# Editing a minibinder against cytochrome c556

The target was cytochrome c556, a c-type cytochrome from Betaproteobacteria. Its binding site was a mostly helical surface where hydrophobic patches lay among charged side chains.

Target sequence: MTITKVVLGTSLVWLFAGPTAIAQDRKAEQAIKHRRAAFVLMSTYFSRLLQTVEGDRPFDPILVAKDAKLVEELSRLPWEGFAPGTERGDTRAKEEVWLDDEQFKRLTVELQARTSDLSKVAAGGNLARLKVAFEQTRDVCNACHKDFRKK

Starting 64-residue minibinder: NYLSKSKFAGFGLTAKQALEALAKVMKQDDDPDIRRFVKEFMEEIAKANPEAKALKDKLLAKVQ

In silico complex, binder last:
Amino acid sequence: MTITKVVLGTSLVWLFAGPTAIAQDRKAEQAIKHRRAAFVLMSTYFSRLLQTVEGDRPFDPILVAKDAKLVEELSRLPWEGFAPGTERGDTRAKEEVWLDDEQFKRLTVELQARTSDLSKVAAGGNLARLKVAFEQTRDVCNACHKDFRKK
Amino acid sequence: NYLSKSKFAGFGLTAKQALEALAKVMKQDDDPDIRRFVKEFMEEIAKANPEAKALKDKLLAKVQ
């Protein structure tokens, strides 16, 4: 009698805690992986543009236009990964993302505006104009990192 | 449906739009490490969005 009743009660507790917690962890992990992967790709092509802007790579107008277009498209990708419940875990995002969400949203809109302008300027094939548009885009990246990214 | 209650709901790309952007990266870049990374990313999107799995398969077939 005693053993059977204890086992049933224990099983009910495990069912409620285990499946719900595992499902919540998986969704949060997927969201965090999503935004990290998007930032890795975006930073890859932004860094290639930096190499051109700083003179570490020859100015190739065709490659520059392609890479800037990729930066623009990739700059739209991370934001769906900032779901609720992703404040914790394996993340570099500060809690301010969700606490000061209007400022975070404004910076994401500004970033996409800057990457769109960067792509248009890059298509024009003028290095001096590219440098200006690159710096304007980098300033938004830095502003977001200052307020919303952990060291 | 947890994402539907997010402060950021309606913010960002659909799974279709995300997969299409990532396929463009694979089409334009021959670096095998970048291509492997992007393929894995597309596979993770399809896992989270099963309705997009057929599109993911089509896009990957086009870029080899």
């Amino acid at each position: 009698m005693t053993i059977t009743k204890v086992v049933l009660g224990t099983s009910l507790v495990w069912l409620f805690a285990g499946p719900t917690a595992i499902a919540q962890d998986r969704k949060a992990e997927q969201a965090i992986k999503h935004r990290r992967a998007a930032f890795v790709l975006m930073s890859t092509y932004f860094s290639r543009l930096l190499q051109t802007v700083e003179g570490d790579r020859p100015f190739d107008p065709i490659l520059v236009a392609k890479d800037a277009k990729l930066v623009e498209e990739l700059s739209r990708l991370p934001w769906e990964g900032f779901a609720p419940g992703t404040e914790r875990g394996d993340t570099r995002a500060k809690e301010e993302v969700w606490l000061d969400d209007e400022q975070f949203k404004r910076l994401t809109v500004e970033l996409q505006a800057r990457t769109s302008d960067l792509s248009k300027v890059a298509a024009g094939g003028n290095l001096a104009r590219l440098k200006v548009a690159f710096e304007q885009t980098r300033d938004v990246c830095n502003a977001c990192h200052k307020d919303f990214r952990k060291k | 449906n947890y994402l539907s209650k997010s402060k950021f709901a309606g913010f960002g790309l659909t799974a279709k739009q995300a997969l299409e952007a990532l396929a463009k990266v694979m089409k334009q870049d021959d670096d095998p490490d970048i291509r492997r990374f992007v393929k894995e990313f597309m596979e993770e999107i399809a896992k989270a969005n099963p309705e997009a799995k057929a599109l993911k398969d089509k896009l990957l077939a086009k870029v080899q």

All structures and effects described here are model predictions, and none was checked by experiment. Each candidate was built from, and compared with, the best design so far, called the reference. Edited residues always belong to the binder.

## Phe8→Met and Phe37→Trp

Phe8, in a loop, rested against the target's Phe82, Val97, Asp101 and Phe104. Phe37, in helix 2, covered target Ala37, Val40 and Leu41. The candidate was predicted to bind much more weakly, with no reliable binding geometry. Methionine lacks a flat ring and tryptophan needs extra room, so either could have spoiled the fit.

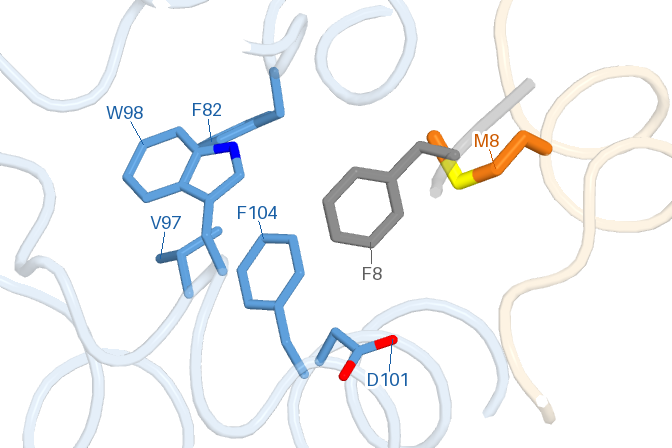
Phe8→Met overlaid near target Phe82, Val97 and Phe104, with the old side chain gray, the new one orange and target residues blue. In every panel, a dashed line is a polar contact in that particular model; only those that persist from model to model count as bonds in the text.

## Ser6→Tyr and Phe41→Val

Ser6 touched the target's Pro84 from the loop, while Phe41 in helix 2 spanned target His34, Ala37, Ala38, Leu41 and Leu77. Predicted affinity fell sharply, and the binder could not be placed with confidence. Valine was probably too short to span that patch, although the bulky tyrosine may also have interfered.

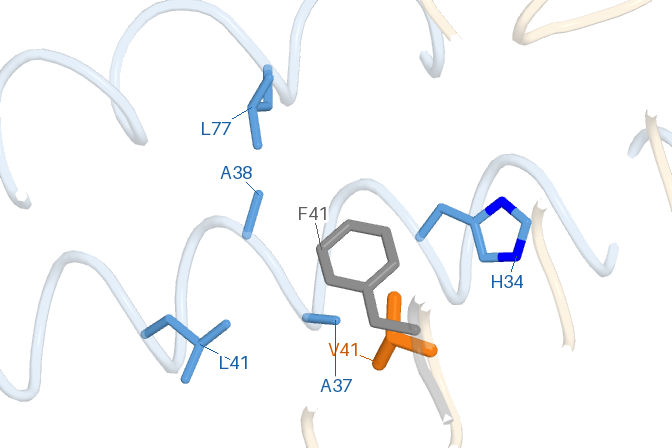
Phe41→Val beside target His34, Ala37, Ala38, Leu41 and Leu77.

## Phe11→Met, Val38→Ile and Ile45→Leu

The loop residue Phe11 lay against target Trp79, Lys105 and Thr108. In helix 2, Val38 met target Leu41 and Ile45 met target His34. Together the edits were computed to be unfavorable. Both helix positions kept their partners, while Met11 gained a backbone hydrogen bond to target Gln112 but lost Trp79. Giving up that aromatic contact was a plausible cost, as was the binder's Phe41 leaving target Leu77.

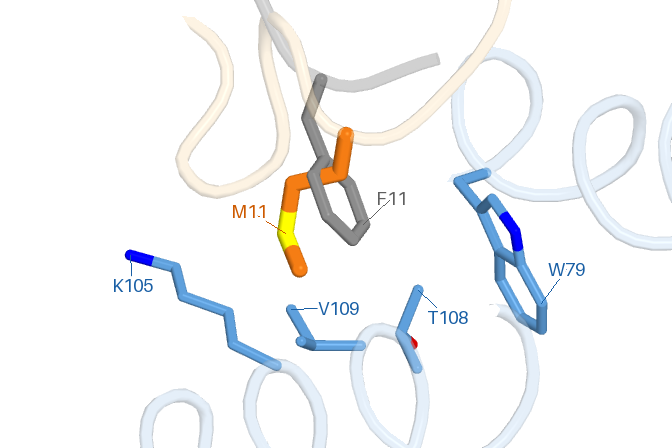
Phe11→Met with target Trp79, Lys105, Thr108 and Val109.

## Lys7→Arg, Asp29→Arg and Val38→Ile

Lys7 formed a salt bridge with target Asp101 and a hydrogen bond to the backbone of target Trp98. Asp29, in the loop after helix 1, bonded to the target's Tyr45 and Arg48, and Val38 touched its Leu41. This candidate was predicted to bind far more weakly, and no dependable complex emerged. The likeliest cause was Arg29, which would replace a salt bridge to Arg48 with repulsion.

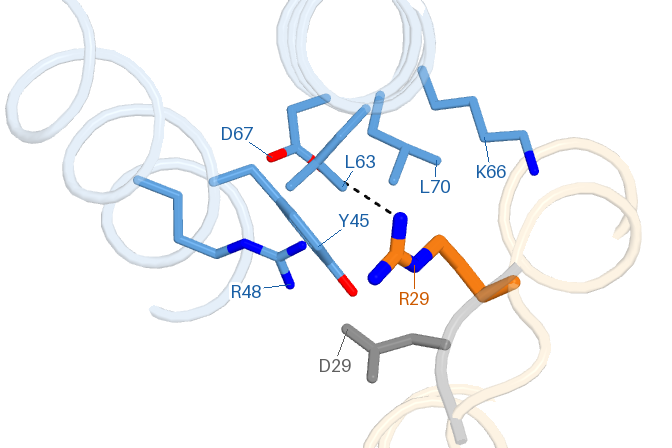
Asp29→Arg near target Tyr45, Arg48 and Lys66.

## Leu3→Lys, Lys7→Tyr and Gln28→Lys

Leu3 only grazed target Glu80, Lys7 held target Trp98 and Asp101, and Gln28 in helix 1 leaned on target Leu70. Predicted affinity dropped steeply. The binder shifted, with Tyr7 against target Lys105 and Lys28 reaching target Lys66. The binder's Phe8, Phe41 and Ile45 each lost a partner, suggesting that the new contacts came at the expense of established packing.

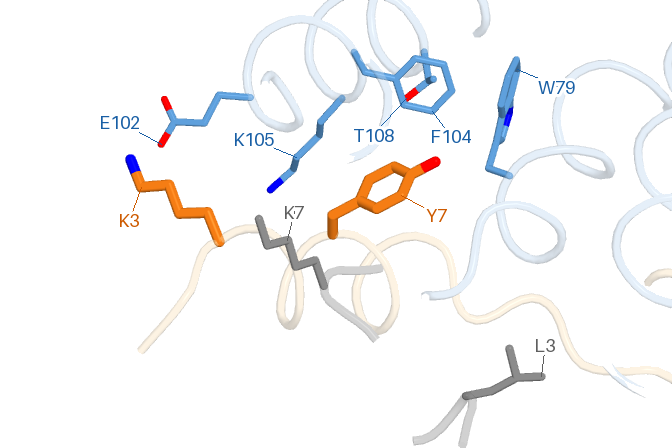
Lys7→Tyr and Leu3→Lys, overlaid near target Trp79, Glu102 and Lys105.

## Leu22→Val and Phe41→Met

Leu22 in helix 1 touched target Leu77, which was also part of the broad patch under Phe41. The pair was computed to be strongly unfavorable. Val22 hardly reached the target, and Met41 kept only the target's Ala37 and Ala38. The binder moved and its Lys7 lost its bonds, perhaps because two smaller side chains left the hydrophobic center underfilled.

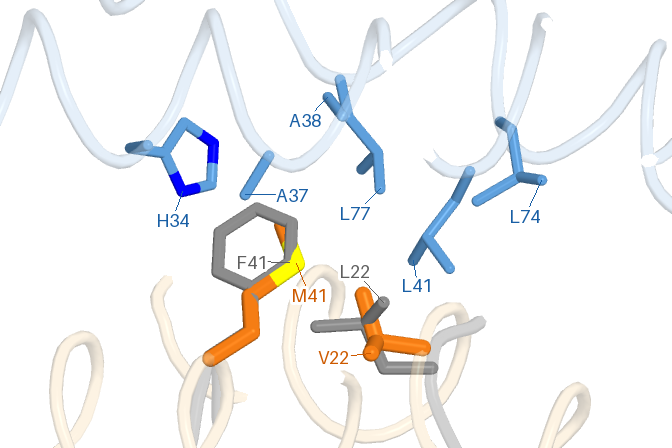
Phe41→Met and Leu22→Val around target Ala37, Ala38, Leu41 and Leu77.

## Tyr2→Ser, Ile34→His and Val38→Tyr

Tyr2 brushed target Lys27. In helix 2, Ile34 sat lightly by target Thr44, Tyr45 and Arg48, and Val38 contacted target Leu41. The result was a large fall in predicted affinity, without a trustworthy pose. Tyrosine may have crowded the space valine had occupied, but the three effects could not be separated.

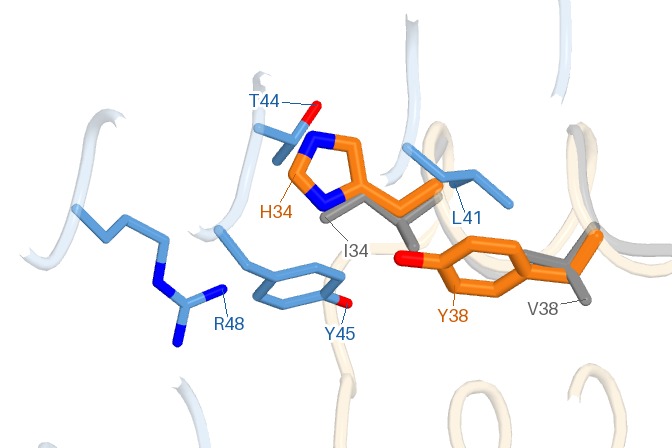
Ile34→His and Val38→Tyr, overlaid beside target Leu41, Thr44, Tyr45 and Arg48.

## Leu3→Tyr and Val25→Leu

Leu3 lay at the fringe near target Glu80, and Val25 in helix 1 nestled against target Tyr45 and Leu74. Predicted affinity was essentially unchanged, so the starting design remained the reference. Tyr3 hydrogen-bonded to target His34 and touched Glu80. Leu25 added target Leu70 as the binder's Gln28 lost it, which may have amounted to an even trade.

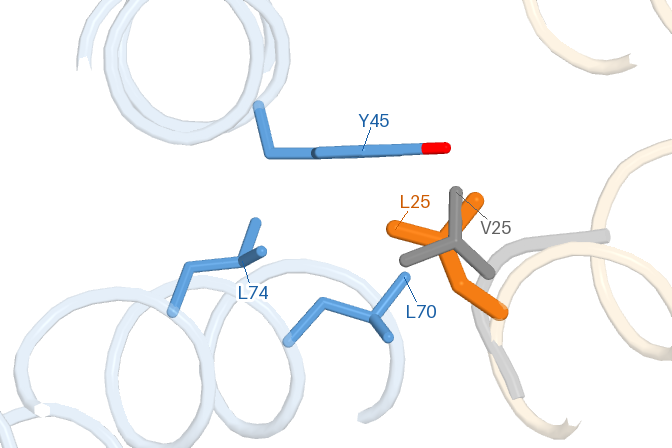
Val25→Leu among target Tyr45, Leu70 and Leu74.

## Lys7→Asn, Leu13→Ile and Phe41→Leu

Lys7 paired with target Asp101, the loop residue Leu13 lay on target Arg76 and Leu77, and Phe41 covered the patch around target Ala37. The candidate was predicted to bind much more weakly, and its placement was uncertain. Removing the ring at position 41 was again a suspect, though asparagine also gave up a charge pair.

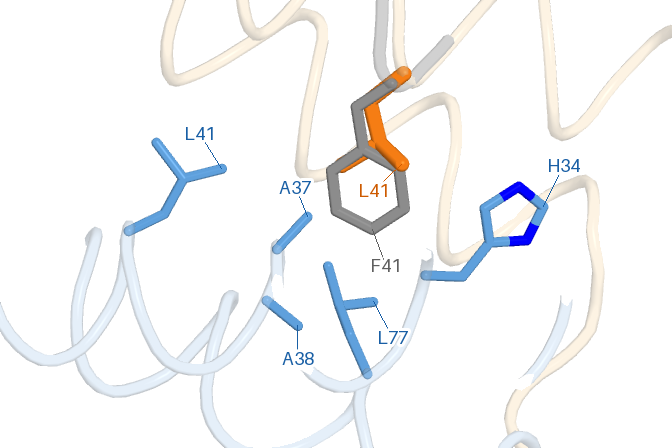
Phe41→Leu with target His34, Ala37, Ala38, Leu41 and Leu77.

## Leu22→Met, Lys24→Arg and Ala48→Val

In helix 1, Leu22 met target Leu77, while Lys24 lay along target Leu70 and formed a salt bridge with Glu73. Ala48 in helix 2 skimmed target Gln30. Predicted affinity fell a long way. Met22 switched to target Leu41, Arg24 kept the salt bridge without the packing, and Val48 had no lasting contact. The binder shifted and its Lys7 came loose, so these conservative edits may have changed how the helices sat.

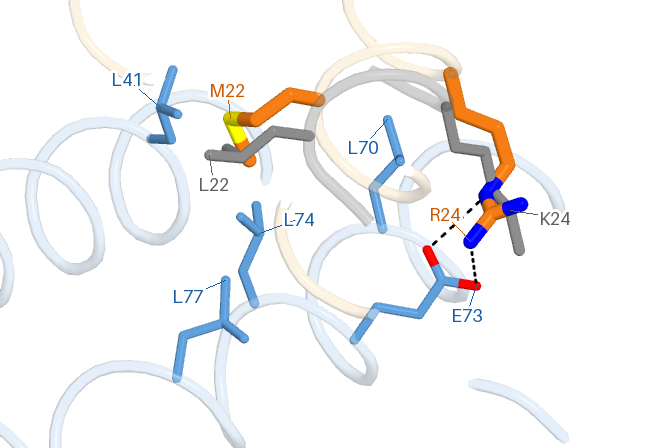
Leu22→Met and Lys24→Arg near target Leu41, Leu70, Glu73 and Leu77.

## Phe8→Arg, Leu22→Tyr and Phe37→Met

Phe8 occupied the patch by target Phe82 and Phe104, Leu22 touched target Leu77, and Phe37 covered target Ala37, Val40 and Leu41. The combination was computed to be highly unfavorable. In a shifted pose, Arg8 made no stable contact and Met37 retained only target Val40. Tyr22 reached target Leu41, Leu74 and Leu77, but that apparently could not offset the loss of two well-seated rings.

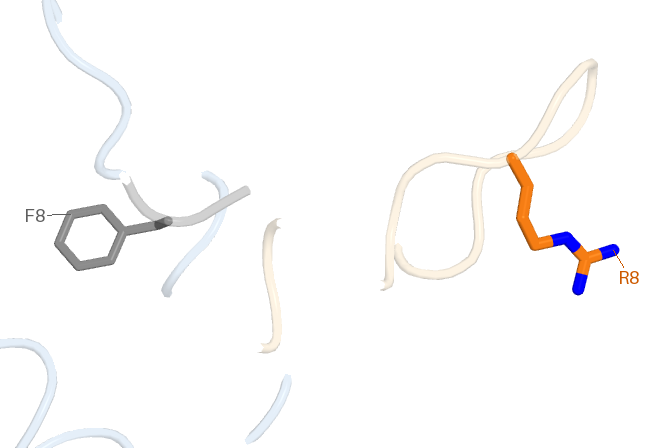
Phe8→Arg in an overlay of the two binders.

## Phe11→Trp, Gly12→Gln and Phe41→Leu

Phe11 contacted target Trp79, Lys105 and Thr108, neighboring Gly12 was just within reach of target Arg76 and Glu80, and Phe41 bridged target His34 and Leu77. This version was predicted to bind far more weakly. Trp11 hydrogen-bonded to Thr108 and gained target Val109 but left Trp79, while Gln12 added little. Leu41 kept only the target's His34 and Ala37. Poorer packing at both positions 11 and 41 probably contributed.

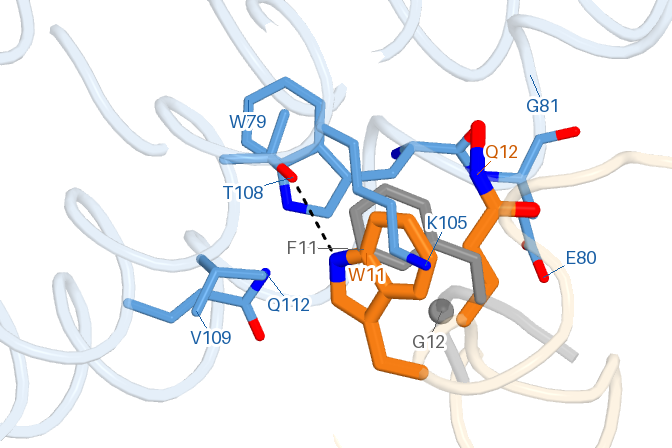
Phe11→Trp and Gly12→Gln near target Trp79, Glu80, Thr108 and Val109.

## Lys5→Asp, Phe11→Tyr and Ala21→Leu

Lys5, in the loop, had no consistent partner. Phe11 sat against target Trp79, Lys105 and Thr108, and Ala21 in helix 1 scarcely reached target Glu73. Predicted affinity rose, and this candidate became the reference.

Asp5 formed a salt bridge with target Lys27, and Leu21 filled space against target Glu73 and Leu74. Tyr11 kept all the earlier partners, adding target Val109 and a backbone hydrogen bond to target Gln112. Unlike methionine and tryptophan, tyrosine extended the contact without surrendering Trp79. Any of the three edits may have helped, even though the binder's Leu22 and Gln28 each lost a contact.

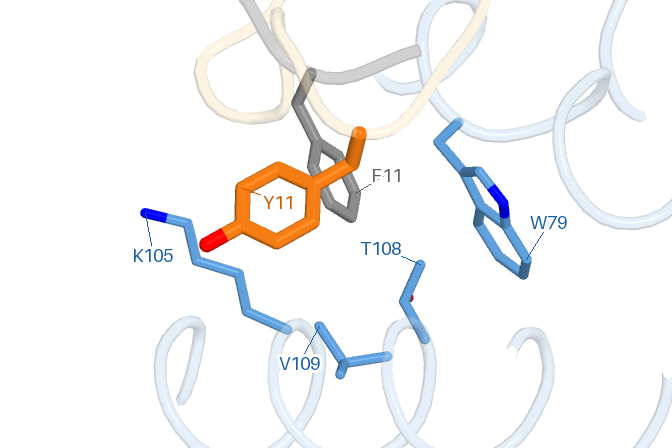
Phe11→Tyr against target Trp79, Lys105, Thr108 and Val109.

## Ala9→Tyr, Leu21→His and Ile34→Asn

Ala9 in the loop grazed target Glu80, Leu21 rested on target Glu73 and Leu74, and Ile34 lay loosely near target Thr44, Tyr45 and Arg48. The edits were computed to be very unfavorable. His21 hydrogen-bonded to Glu73 and traded Leu74 for target Leu77, while Tyr9 and Asn34 stayed marginal. The binder shifted and its Lys7 lost target Asp101. Polar replacements for two hydrophobic residues may have unsettled the helices.

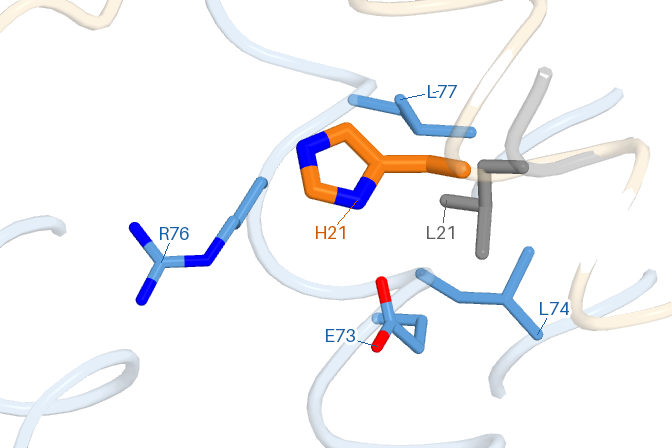
Leu21→His beside target Glu73, Leu74, Arg76 and Leu77.

## Gly10→Glu and Lys47→Glu

Gly10 made a backbone hydrogen bond to target Glu80 from the loop, and Lys47 in helix 2 lightly touched target Gln30. The candidate was predicted to bind more tightly, so both edits were carried forward. Glu10 had no steady partner, Glu47 remained peripheral, and the binder's Ile34 settled onto target Thr44. These contacts did not readily explain the gain, though added negative charge may have suited the target's nearby basic residues.

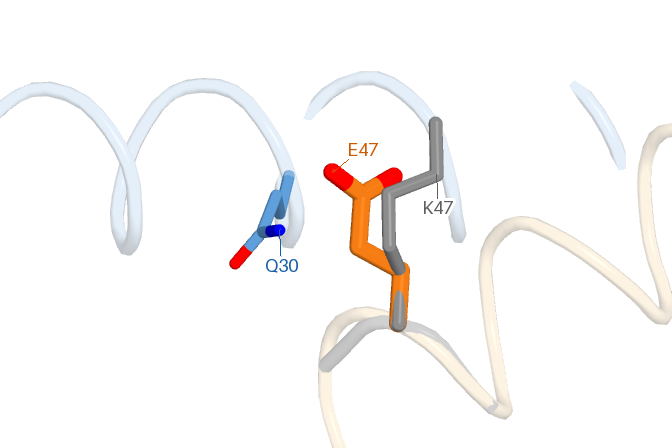
Lys47→Glu next to target Gln30.

## Leu3→Asp and Lys7→Pro

In this reference, Leu3 had no regular target contact and Lys7 still formed its salt bridge with target Asp101. Predicted affinity held about level, and the edits were not kept. Asp3 stayed free, while Pro7 lay against target Pro84. The salt bridge therefore seemed replaceable here, perhaps because proline offered packing and a stiffer loop.

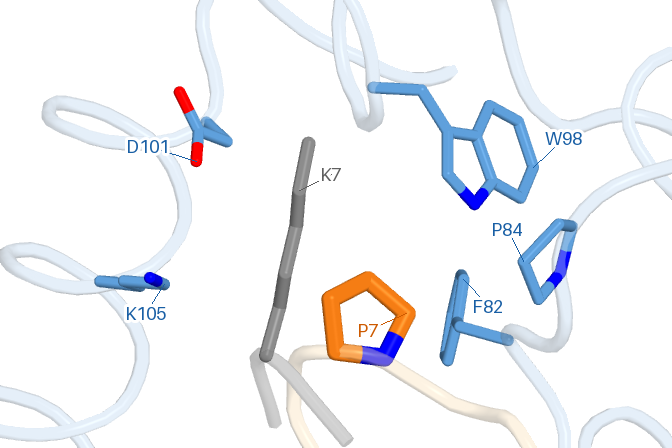
Lys7→Pro near target Pro84, Trp98 and Asp101.

## Leu3→Met, Leu13→Ala and Ala15→Asp

Leu3 and the helix 1 residue Ala15 lacked steady partners, whereas Leu13 covered target Arg76 and Leu77. The set was computed to be roughly neutral, leaving the reference in place. Met3 brushed target Lys27, Ala13 made a backbone-to-backbone hydrogen bond with Arg76, and Asp15 approached the like-charged target Glu80. The binder's Leu21 picked up Leu77, possibly compensating for the shorter side chain at position 13.

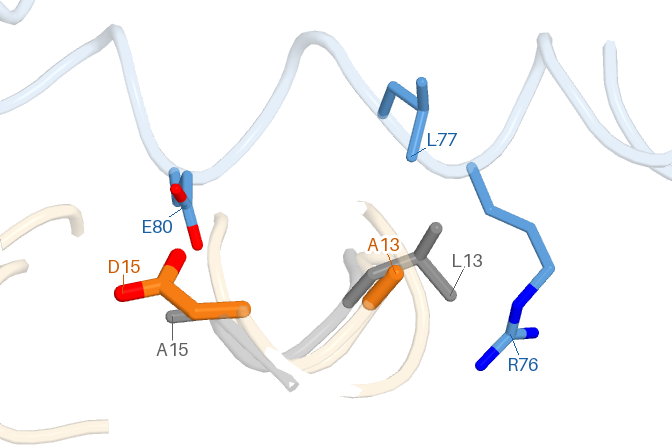
Leu13→Ala and Ala15→Asp by target Arg76, Leu77 and Glu80.

## The resulting design

The best design carried Lys5→Asp, Gly10→Glu, Phe11→Tyr, Ala21→Leu and Lys47→Glu. It was predicted to bind much more tightly than the start, with a confidently modelled interface.

Final sequence: NYLSDSKFAEYGLTAKQALELLAKVMKQDDDPDIRRFVKEFMEEIAEANPEAKALKDKLLAKVQ

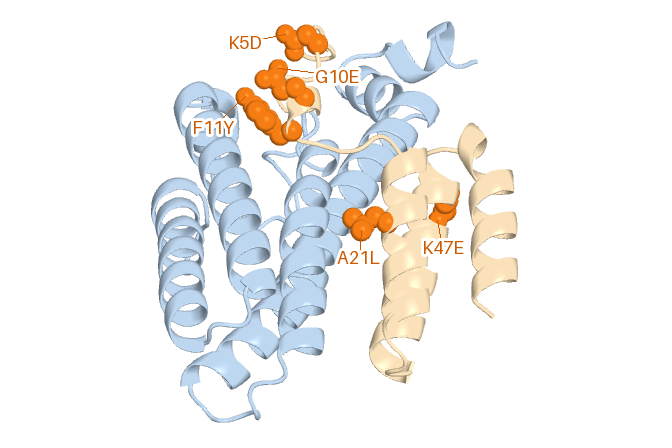
The final complex, with the target pale blue, the binder pale orange and the changed side chains as orange spheres.

## What this target wants

The predictions favored aromatic rings at four binder positions: Phe8 against target Phe82 and Phe104, Tyr11 against target Trp79, and Phe37 and Phe41 over the target helix bearing Ala37. Every candidate that replaced one of the three retained phenylalanines fared much worse, although no edit was tried alone.

Around these, the favored design had aliphatic side chains at binder positions 21, 25, 34, 38 and 45. It also paired the binder's Asp29 with target Arg48, and its Lys24 with target Glu73. Peripheral acidic residues at positions 5, 10 and 47 accompanied the gains, while positions 3, 7 and 13 tolerated some substitutions.

The predictions argued against shrinking the aromatic anchors, enlarging them to tryptophan, placing positive charge at binder position 8 or 29, or making positions 21 and 34 polar. Edits to the binder's Leu22 also appeared only in poor candidates. New contacts were most promising when the existing aromatic packing survived.